# Minibinder edits against archaeal small ribosomal subunit protein uS4

Target, archaeal small ribosomal subunit protein uS4: MGDPKKPRKLWASPSHPWELERLKREAELMEKYGLKNKRELWRAEGILRRIRAQARNLMARLRIQDPQAEKELKQLVKKLYRLGILGDEEASVDDILFLTVEDILSRRLQTIVYRKGLARTIRQARQFIVHGHIQVAGRRVNIPGYLVRRDEEPTVDYHPRSPLAREGHPMRPESAEVVEGAA

Starting minibinder: DDEDRDELLFELYTILYLIYGFSEEEAEKAIAEVREAMEESDDDDDDGEDVEEALIEEAAEIARKIRAENQ

In silico complex, binder last:
């Protein structure tokens, strides 16, 4: 009963050996950055793919000495630097091509809140943001995926009208030893 | 849900700003118009479909119009 024979598919099928590695990596990234779902990860990856595609386009145009490409490269680098994705305003096309999705995920407000010590866990950082407890540059920001600008990063803090703005609030990280006692 | 919509709108903003090269003001205004359009339509099934590319092009067209009006 082997008829009709199934059409032979070439190795373009997604059932390739590295699918397992991708799922494992996706799970690791979701855990590390406290992502709600894979879509948030795929959005960051999509942004990275678009950035890399633009960098490859610029590289090709620079080889044929397109003067507009030089201007576009400087603009892209300046914007990536302002978002804290690049560490150097003098970055080259190669530096852009070496970016990883973690370079983008590290600039999420959720990540910044956690790493500044405003929350005990990356998941708690998300909850503080969505419930309106976090300010950026004096305004309430409730988007965990907001990409924090380099100049905004020092301003990230509890919103003044939040109960969390009071020192000693039970949900603040300095109460971590208290949580151990509650167990 | 509203959180997923806000994340999508911020992704669109980021693409307009970084990839299409619009100013922060142009991108912000364009995304505000996209948000209004989404709220008026009652149809926000953007979470499983490949609607994202069409939405990016719509946002870019709005941003180009805003740029032209400011000139």
């Amino acid at each position: 009963m082997g008829d009709p024979k199934k059409p032979r598919k070439l190795w373009a099928s997604p059932s390739h050996p590295w699918e397992l590695e991708r799922l494992k990596r996706e799970a690791e990234l979701m855990e590390k950055y406290g992502l709600k779902n894979k879509r948030e990860l795929w959005r960051a990856e999509g942004i990275l793919r678009r950035i890399r595609a633009q960098a490859r386009n610029l590289m090709a145009r620079l080889r044929i000495q397109d003067p507009q490409a030089e201007k576009e490269l400087k603009q892209l680098v300046k914007k990536l630097y302002r978002l804290g994705i690049l560490g150097d305003e003098e970055a080259s096309v190669d530096d852009i091509l070496f970016l990883t999705v973690e370079d983008i995920l590290s600039r999420r407000l959720q990540t910044i809140v956690y790493r500044k010590g405003l929350a005990r866990t990356i998941r708690q950082a998300r909850q503080f943001i969505v419930h309106g407890h976090i300010q950026v540059a004096g305004r309430r920001v409730n988007i965990p995926g907001y990409l924090v600008r380099r100049d905004e990063e020092p301003t990230v803090d509890y919103h003044p009208r939040s109960p969390l703005a009071r020192e000693g609030h039970p949900m603040r990280p300095e109460s971590a030893e208290v949580v151990e006692g509650a167990a | 849900d509203d959180e997923d919509r806000d994340e999508l709108l911020f992704e669109l903003y980021t693409i307009l700003y970084l990839i299409y090269g619009f100013s922060e003001e142009e991108a912000e205004k364009a995304i505000a118009e996209v948000r209004e359009a989404m709220e008026e339509s009652d149809d926000d099934d953007d979470d499983g479909e490949d609607v994202e590319e069409a939405l990016i092009e719509e946002a870019a067209e709005i941003a180009r119009k805003i740029r032209a009006e400011n000139q």

All structures here are model-generated, and their binding effects are predicted rather than measured.

## Round 1: Asp4→Tyr and Glu11→Tyr

This variant is predicted to perform on par with the current lead, the starting design, which stays in place. Both first-helix positions give up salt bridges, to target Lys36 and Arg43 respectively. Tyr4 rests against target Arg39, while Tyr11 keeps the packing on target Arg43 and Ile47. Binder Glu52 now pairs with Arg43, possibly compensating.

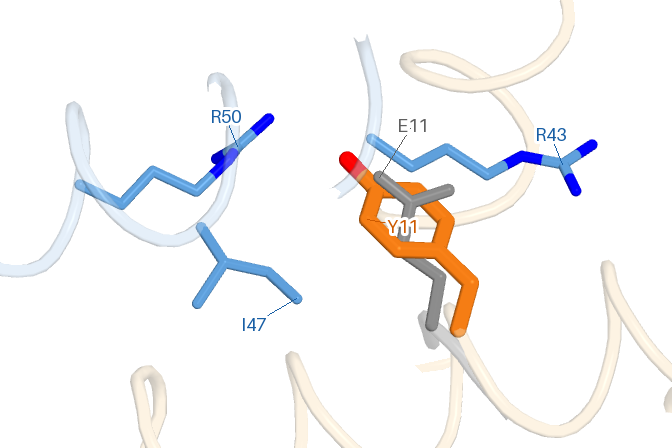
Glu11→Tyr, with the old side chain gray, the new one orange, and target Arg43, Ile47 and Arg50 blue. Dashes in these pictures mark polar contacts in a single prediction; the discussion ignores those that don't recur across predictions.

## Round 2: Glu11→Asp and Ile19→Val

Predicted binding strength seems level with the current lead. The shorter Asp11 still touches target Arg43 and Ile47 but forms no salt bridge. Val19 keeps target Arg50, loses Ile51 and adds a backbone hydrogen bond to Gln54. These small trades may cancel out.

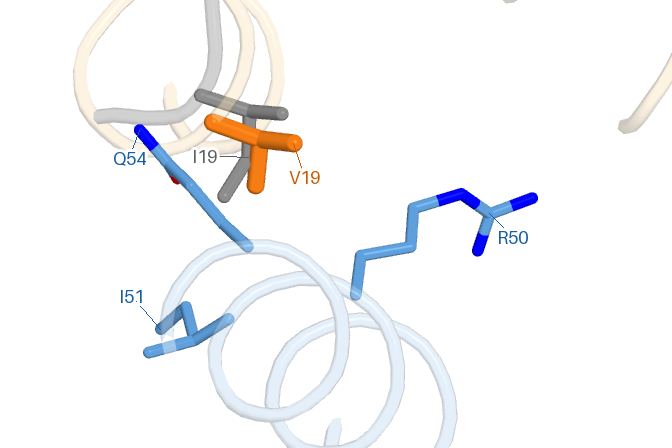
Ile19→Val beside target Arg50, Ile51 and Gln54.

## Round 3: Glu7→Tyr and Phe10→Gln

In modelled binding, this pair is a large step backward. Tyr7 replaces a hydrogen bond to the backbone of target Gly145 with bonds to Glu40 and Arg126, and packs along target residues 143–145. Gln10 keeps only target Tyr146, where phenylalanine also covered Gly145 and Leu147. Lost charge or lost aromatic packing could be responsible.

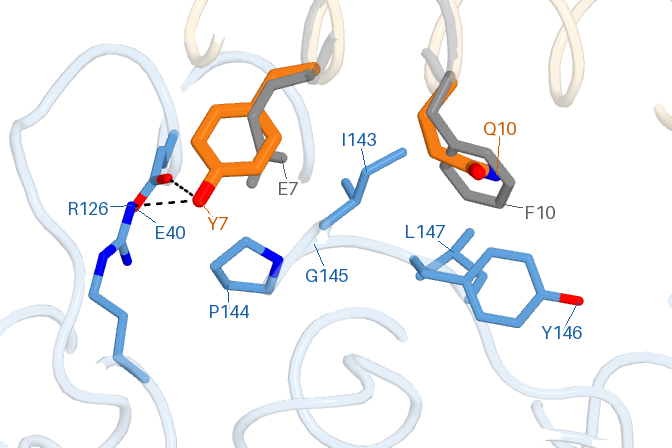
Glu7→Tyr and Phe10→Gln with target Glu40, Arg126 and Ile143 through Leu147.

## Round 4: Thr14→Trp and Tyr17→Asp

Modelling suggests that the binder loses much of its affinity. No reliable bound arrangement emerges, so the new contacts are unknown. In the current lead, Thr14 sits against target Ile47, and Tyr17 against target Lys79 and Leu83. Tryptophan may crowd the first site, and aspartate may cover the second poorly.

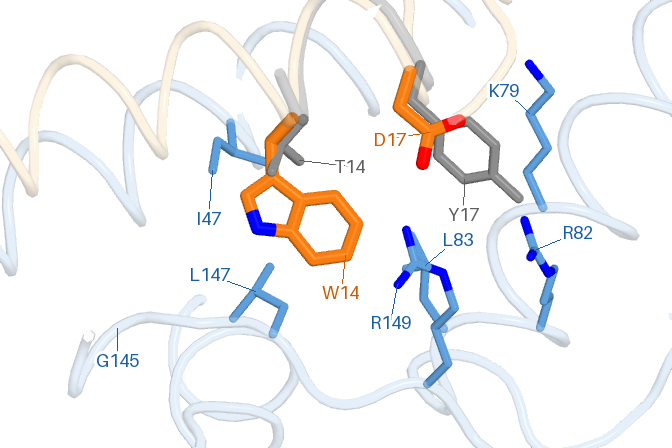
Thr14→Trp and Tyr17→Asp near target Ile47, Lys79, Leu83 and Leu147.

## Round 5: Phe10→Gln and Asp45→Val

This variant is predicted to bind more tightly and becomes the current lead. Gln10 again touches only target Tyr146, and loop position 45 has no lasting target contact before or after. Binder Glu7 gains a salt bridge to target Arg108, while binder Asp4 loses its bridge to Lys36. The contacts do not clearly explain the gain, but tolerance of Gln10 here points toward Tyr7 as the trouble in round 3.

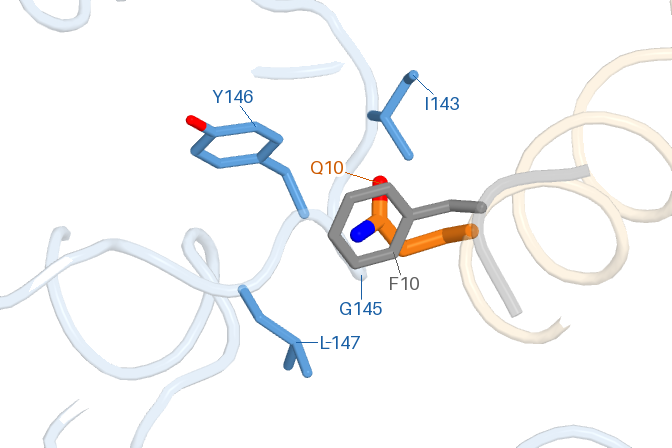
Phe10→Gln beside target Ile143, Gly145, Tyr146 and Leu147.

## Round 6: Glu3→Arg and Glu11→Gln

These edits seem to hurt predicted binding. Arg3 still touches target Val130 but loses the salt bridge to Arg126. Gln11 keeps its packing and loses the bridge to target Arg43. Since that bridge seemed dispensable earlier, the charge reversal at position 3 is the likelier cost.

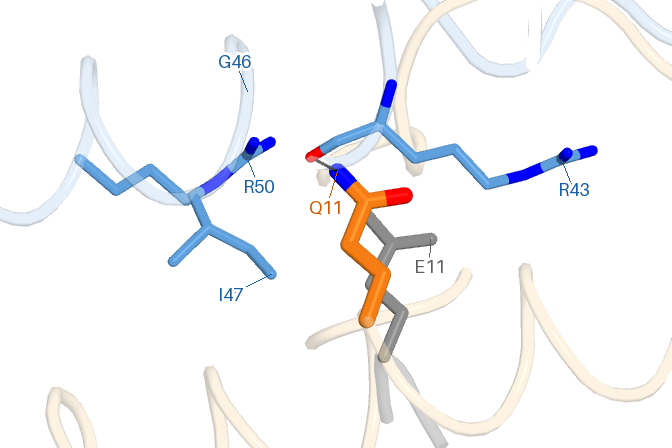
Glu11→Gln among target Arg43, Gly46, Ile47 and Arg50.

## Round 7: Leu8→Met and Ile56→Gln

Against the target, this variant is predicted to perform worse than the current lead. Met8 packs against target Arg43, and Gln56, in the third helix, hydrogen-bonds to target Arg50; the old side chains only grazed these arginines. Binder Glu53 loses its salt bridge to Arg50, though others form elsewhere, so the contacts leave the decline unexplained.

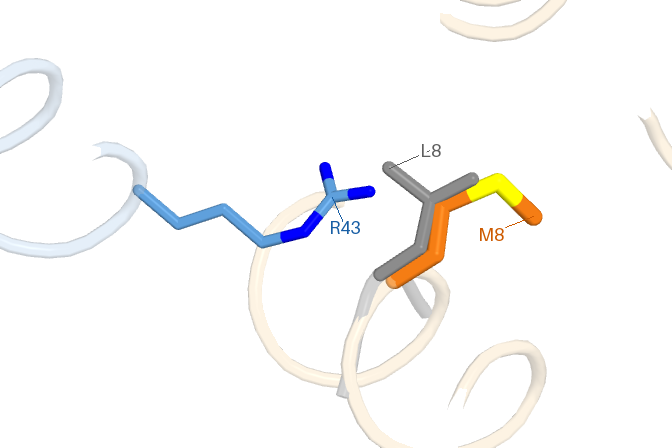
Leu8→Met next to target Arg43.

## Round 8: Asp6→Asn and Glu11→Met

Computed binding strength appears level with the current lead. Asn6 lies against target Ile143 as aspartate did, and Met11 keeps the packing on target Arg43 and Ile47. Binder Asp4 and Glu52 take over pairing with Arg43, which may be why position 11 can do without its charge.

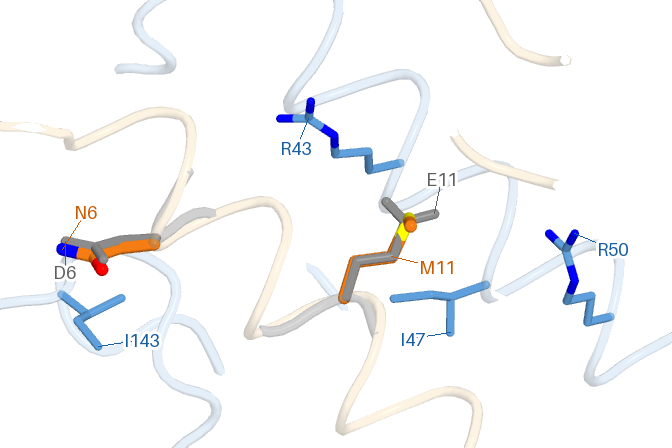
Glu11→Met and Asp6→Asn with target Arg43, Ile47, Arg50 and Ile143.

## Round 9: Leu8→Phe and Tyr17→Asp

For predicted binding, this is a major step backward. Phe8 only brushes target Arg43, as leucine did. Asp17 retains the backbone hydrogen bond to target Lys79 but no longer packs on Lys79 or Leu83. The binder shifts, and its loop residues Gly21 and Phe22 lose their backbone bonds to Lys79. The tyrosine ring probably helps seat this end of the helix.

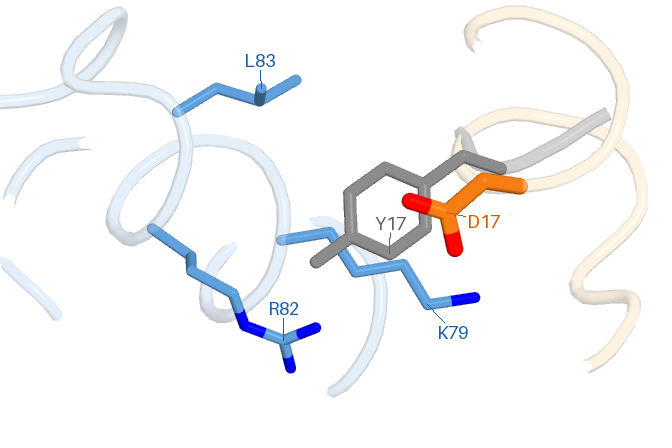
Tyr17→Asp facing target Lys79, Arg82 and Leu83.

## Round 10: Tyr17→Glu and Arg35→Leu

The model suggests a steep loss of affinity. Glu17 hardly reaches target Lys79, and the binder again moves. Leu35, in the second helix, gives up only a glancing contact with target Ile143. Despite the basic target residues nearby, acids seem poor substitutes for the nonpolar surface of Tyr17.

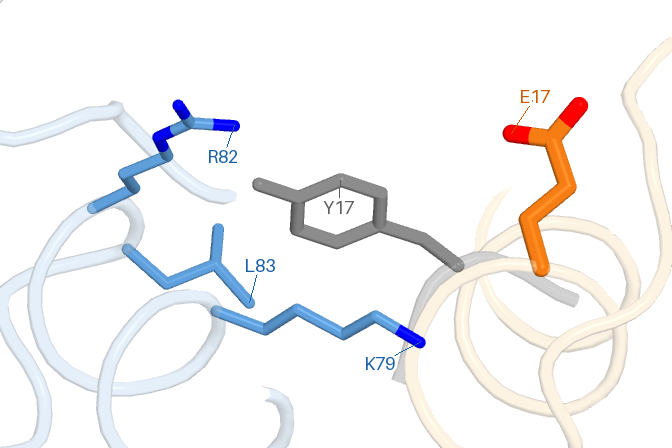
Tyr17→Glu facing target Lys79, Arg82 and Leu83.

## Round 11: Glu7→Ser and Glu11→Ile

This variant is expected to bind far less tightly than the current lead. Ser7 loses the salt bridge to target Arg108 and the hydrogen bond to the Gly145 backbone, leaving only faint contacts. Ile11 packs on target Arg43 and Ile47 without a salt bridge, like the tolerated methionine, so suspicion falls mainly on position 7.

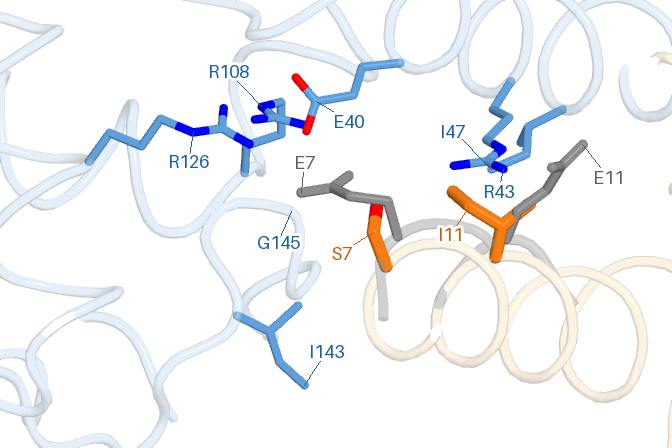
Glu7→Ser and Glu11→Ile with target Glu40, Arg43, Ile47, Arg108 and Gly145.

## Round 12: Glu3→Arg and Glu24→Val

These edits seem to hurt badly in the model. Arg3 loses steady contact with the target, including Arg126 and Val130. Val24, in the second helix, forfeits salt bridges to target Arg82 and Arg149 and only skims the latter. Removing charge pairs at both ends of the interface plausibly explains the drop.

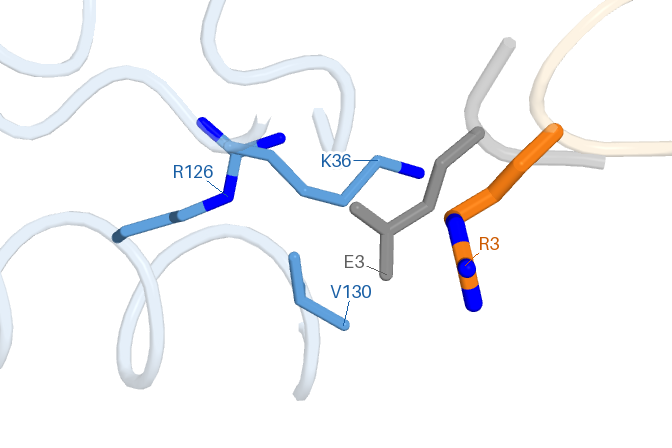
Glu3→Arg near target Lys36, Arg126 and Val130.

## Round 13: Glu7→Pro and Leu8→Gly

This variant is predicted to perform far worse than the current lead. Pro7 trades the glutamate's contacts for a backbone hydrogen bond to target Arg43, which Gly8 scarcely touches. Binder Glu3 and Glu11 also lose their bridges to target Arg126 and Arg43. Proline and glycine both tend to destabilize helices, which may compound the lost charge.

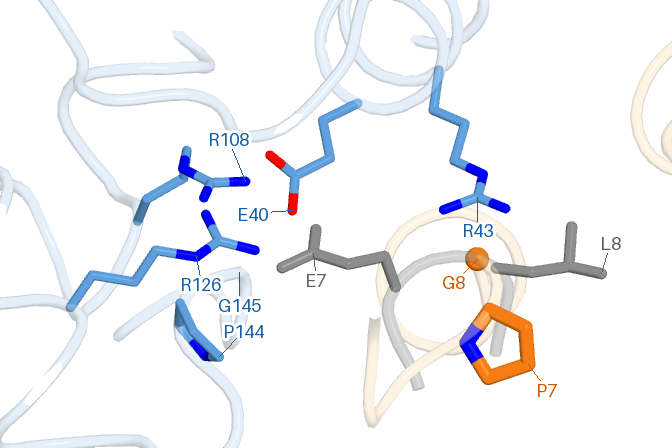
Glu7→Pro and Leu8→Gly with target Glu40, Arg43, Arg108, Arg126 and Gly145.

## Round 14: Glu3→Trp and Glu28→Ala

Modelled binding strength seems much lower than for the current lead. Trp3 keeps contact with target Val130 but cannot form a salt bridge with Arg126. Ala28, in the second helix, loses the bridge to target Arg149. As in round 12, two acids facing arginines go together, so their separate costs are unknown.

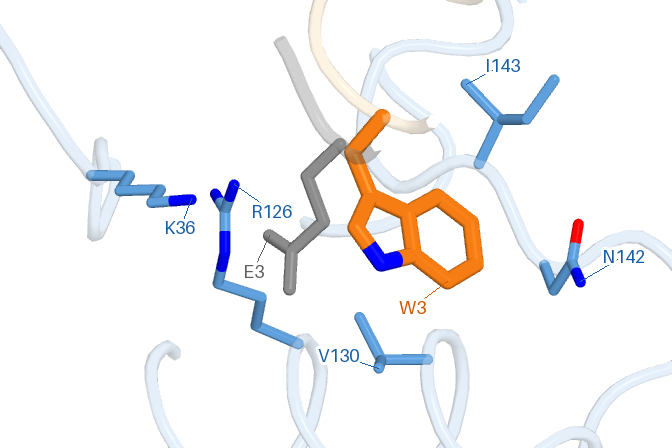
Glu3→Trp near target Lys36, Arg126, Val130 and Ile143.

## Round 15: Leu8→Val and Glu11→Phe

In predicted binding, this pair is neither a gain nor a loss, and the current lead stays. Val8 remains at the fringe of target Arg43. Phe11 packs on target Arg43 and Ile47, while binder Glu52 supplies a salt bridge to Arg43. Position 11 again appears to need packing more than charge.

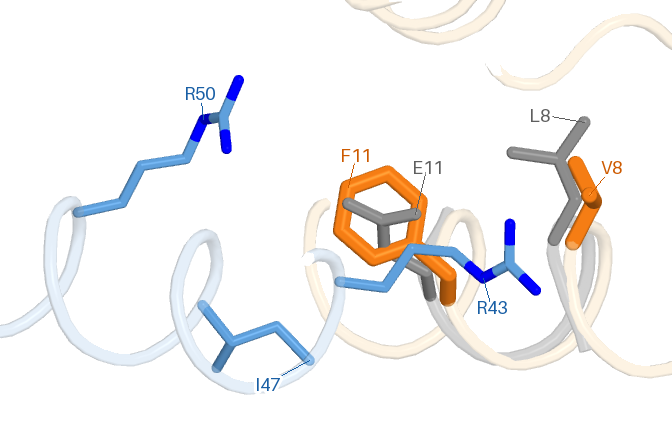
Glu11→Phe and Leu8→Val beside target Arg43, Ile47 and Arg50.

## Round 16: Glu7→Asp and Glu11→Phe

Modelling suggests that the binder gains affinity, and this variant becomes the current lead. Asp7 loses the hydrogen bond to target Gly145 but bridges both Arg108 and Arg43, despite staying close to the like-charged Glu40. Phe11 packs on target Arg43 and Ile47, and binder Asp4 also pairs with Arg43. Phe11 brought no gain alongside Val8, so Asp7 or the combination may be responsible.

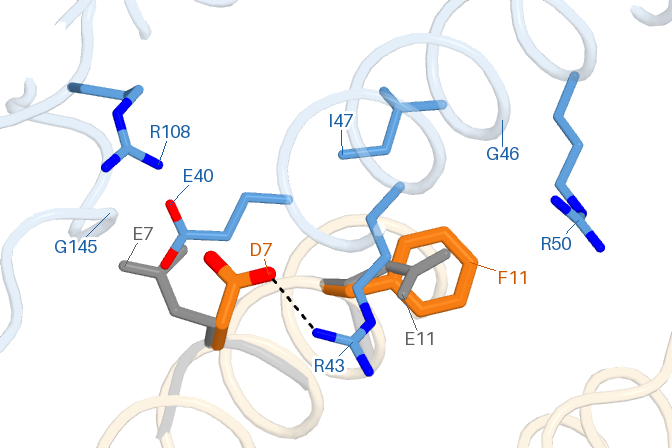
Glu7→Asp and Glu11→Phe with target Glu40, Arg43, Ile47, Arg108 and Gly145.

## Round 17: Met38→Leu and Glu49→Pro

These edits seem to do essentially nothing to predicted binding, so the current lead stands. The positions lie in the second and third helices, and neither holds a steady target contact before or after. Binder Glu3 loses a salt bridge to target Lys36 without evident cost.

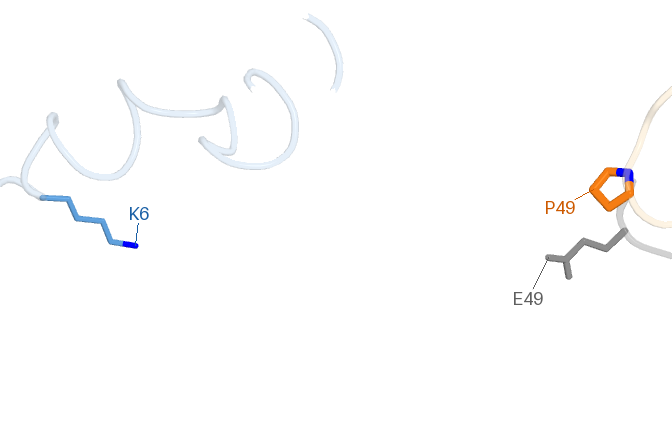
Glu49→Pro with target Lys6.

## What the predictions favor

The best design overall comes from round 16. It carries Glu7→Asp, Phe10→Gln, Glu11→Phe and Asp45→Val, has a confidently modelled interface, and is predicted to bind better than the start.

Final minibinder: DDEDRDDLLQFLYTILYLIYGFSEEEAEKAIAEVREAMEESDDDVDDGEDVEEALIEEAAEIARKIRAENQ

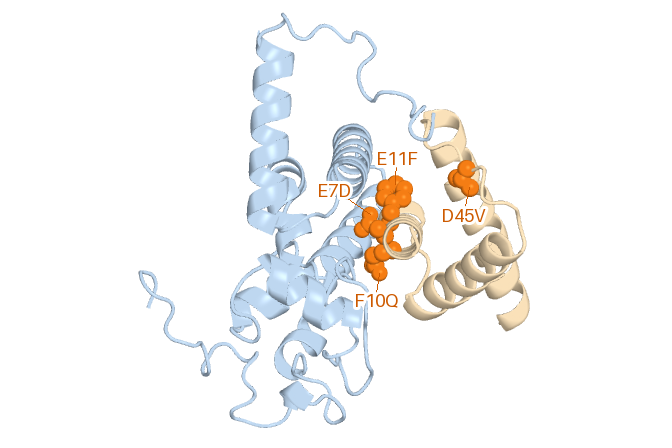
The final complex, with the target pale blue, the binder pale orange, and side chains that differ from the start as orange spheres.

The predictions favor a binder whose first helix lays nonpolar surface on the target, with acids at both ends of the interface. Binder Phe11, Thr14, Ile15, Tyr17, Leu18 and Ile19 cover the patch around target Ile47, Ile51, Leu80 and Leu83. Tyr17 appears especially worth keeping, along with the neighboring backbone bonds to target Lys79. Position 11 accepts varied side chains that pack on target Arg43 and Ile47, and position 10 need not be aromatic.

This arginine-rich target seems to want an acid at binder position 7, with aspartate reaching target Arg43 and Arg108 in the best design. It also appears to favor Glu3 facing target Arg126, Glu24 facing Arg82 and Arg149, and Glu28 facing Arg149. Because all edits came in pairs, these assignments remain inferences. The predictions argue against removing or reversing those charges, putting an acid at position 17, or placing proline and glycine together in the first helix.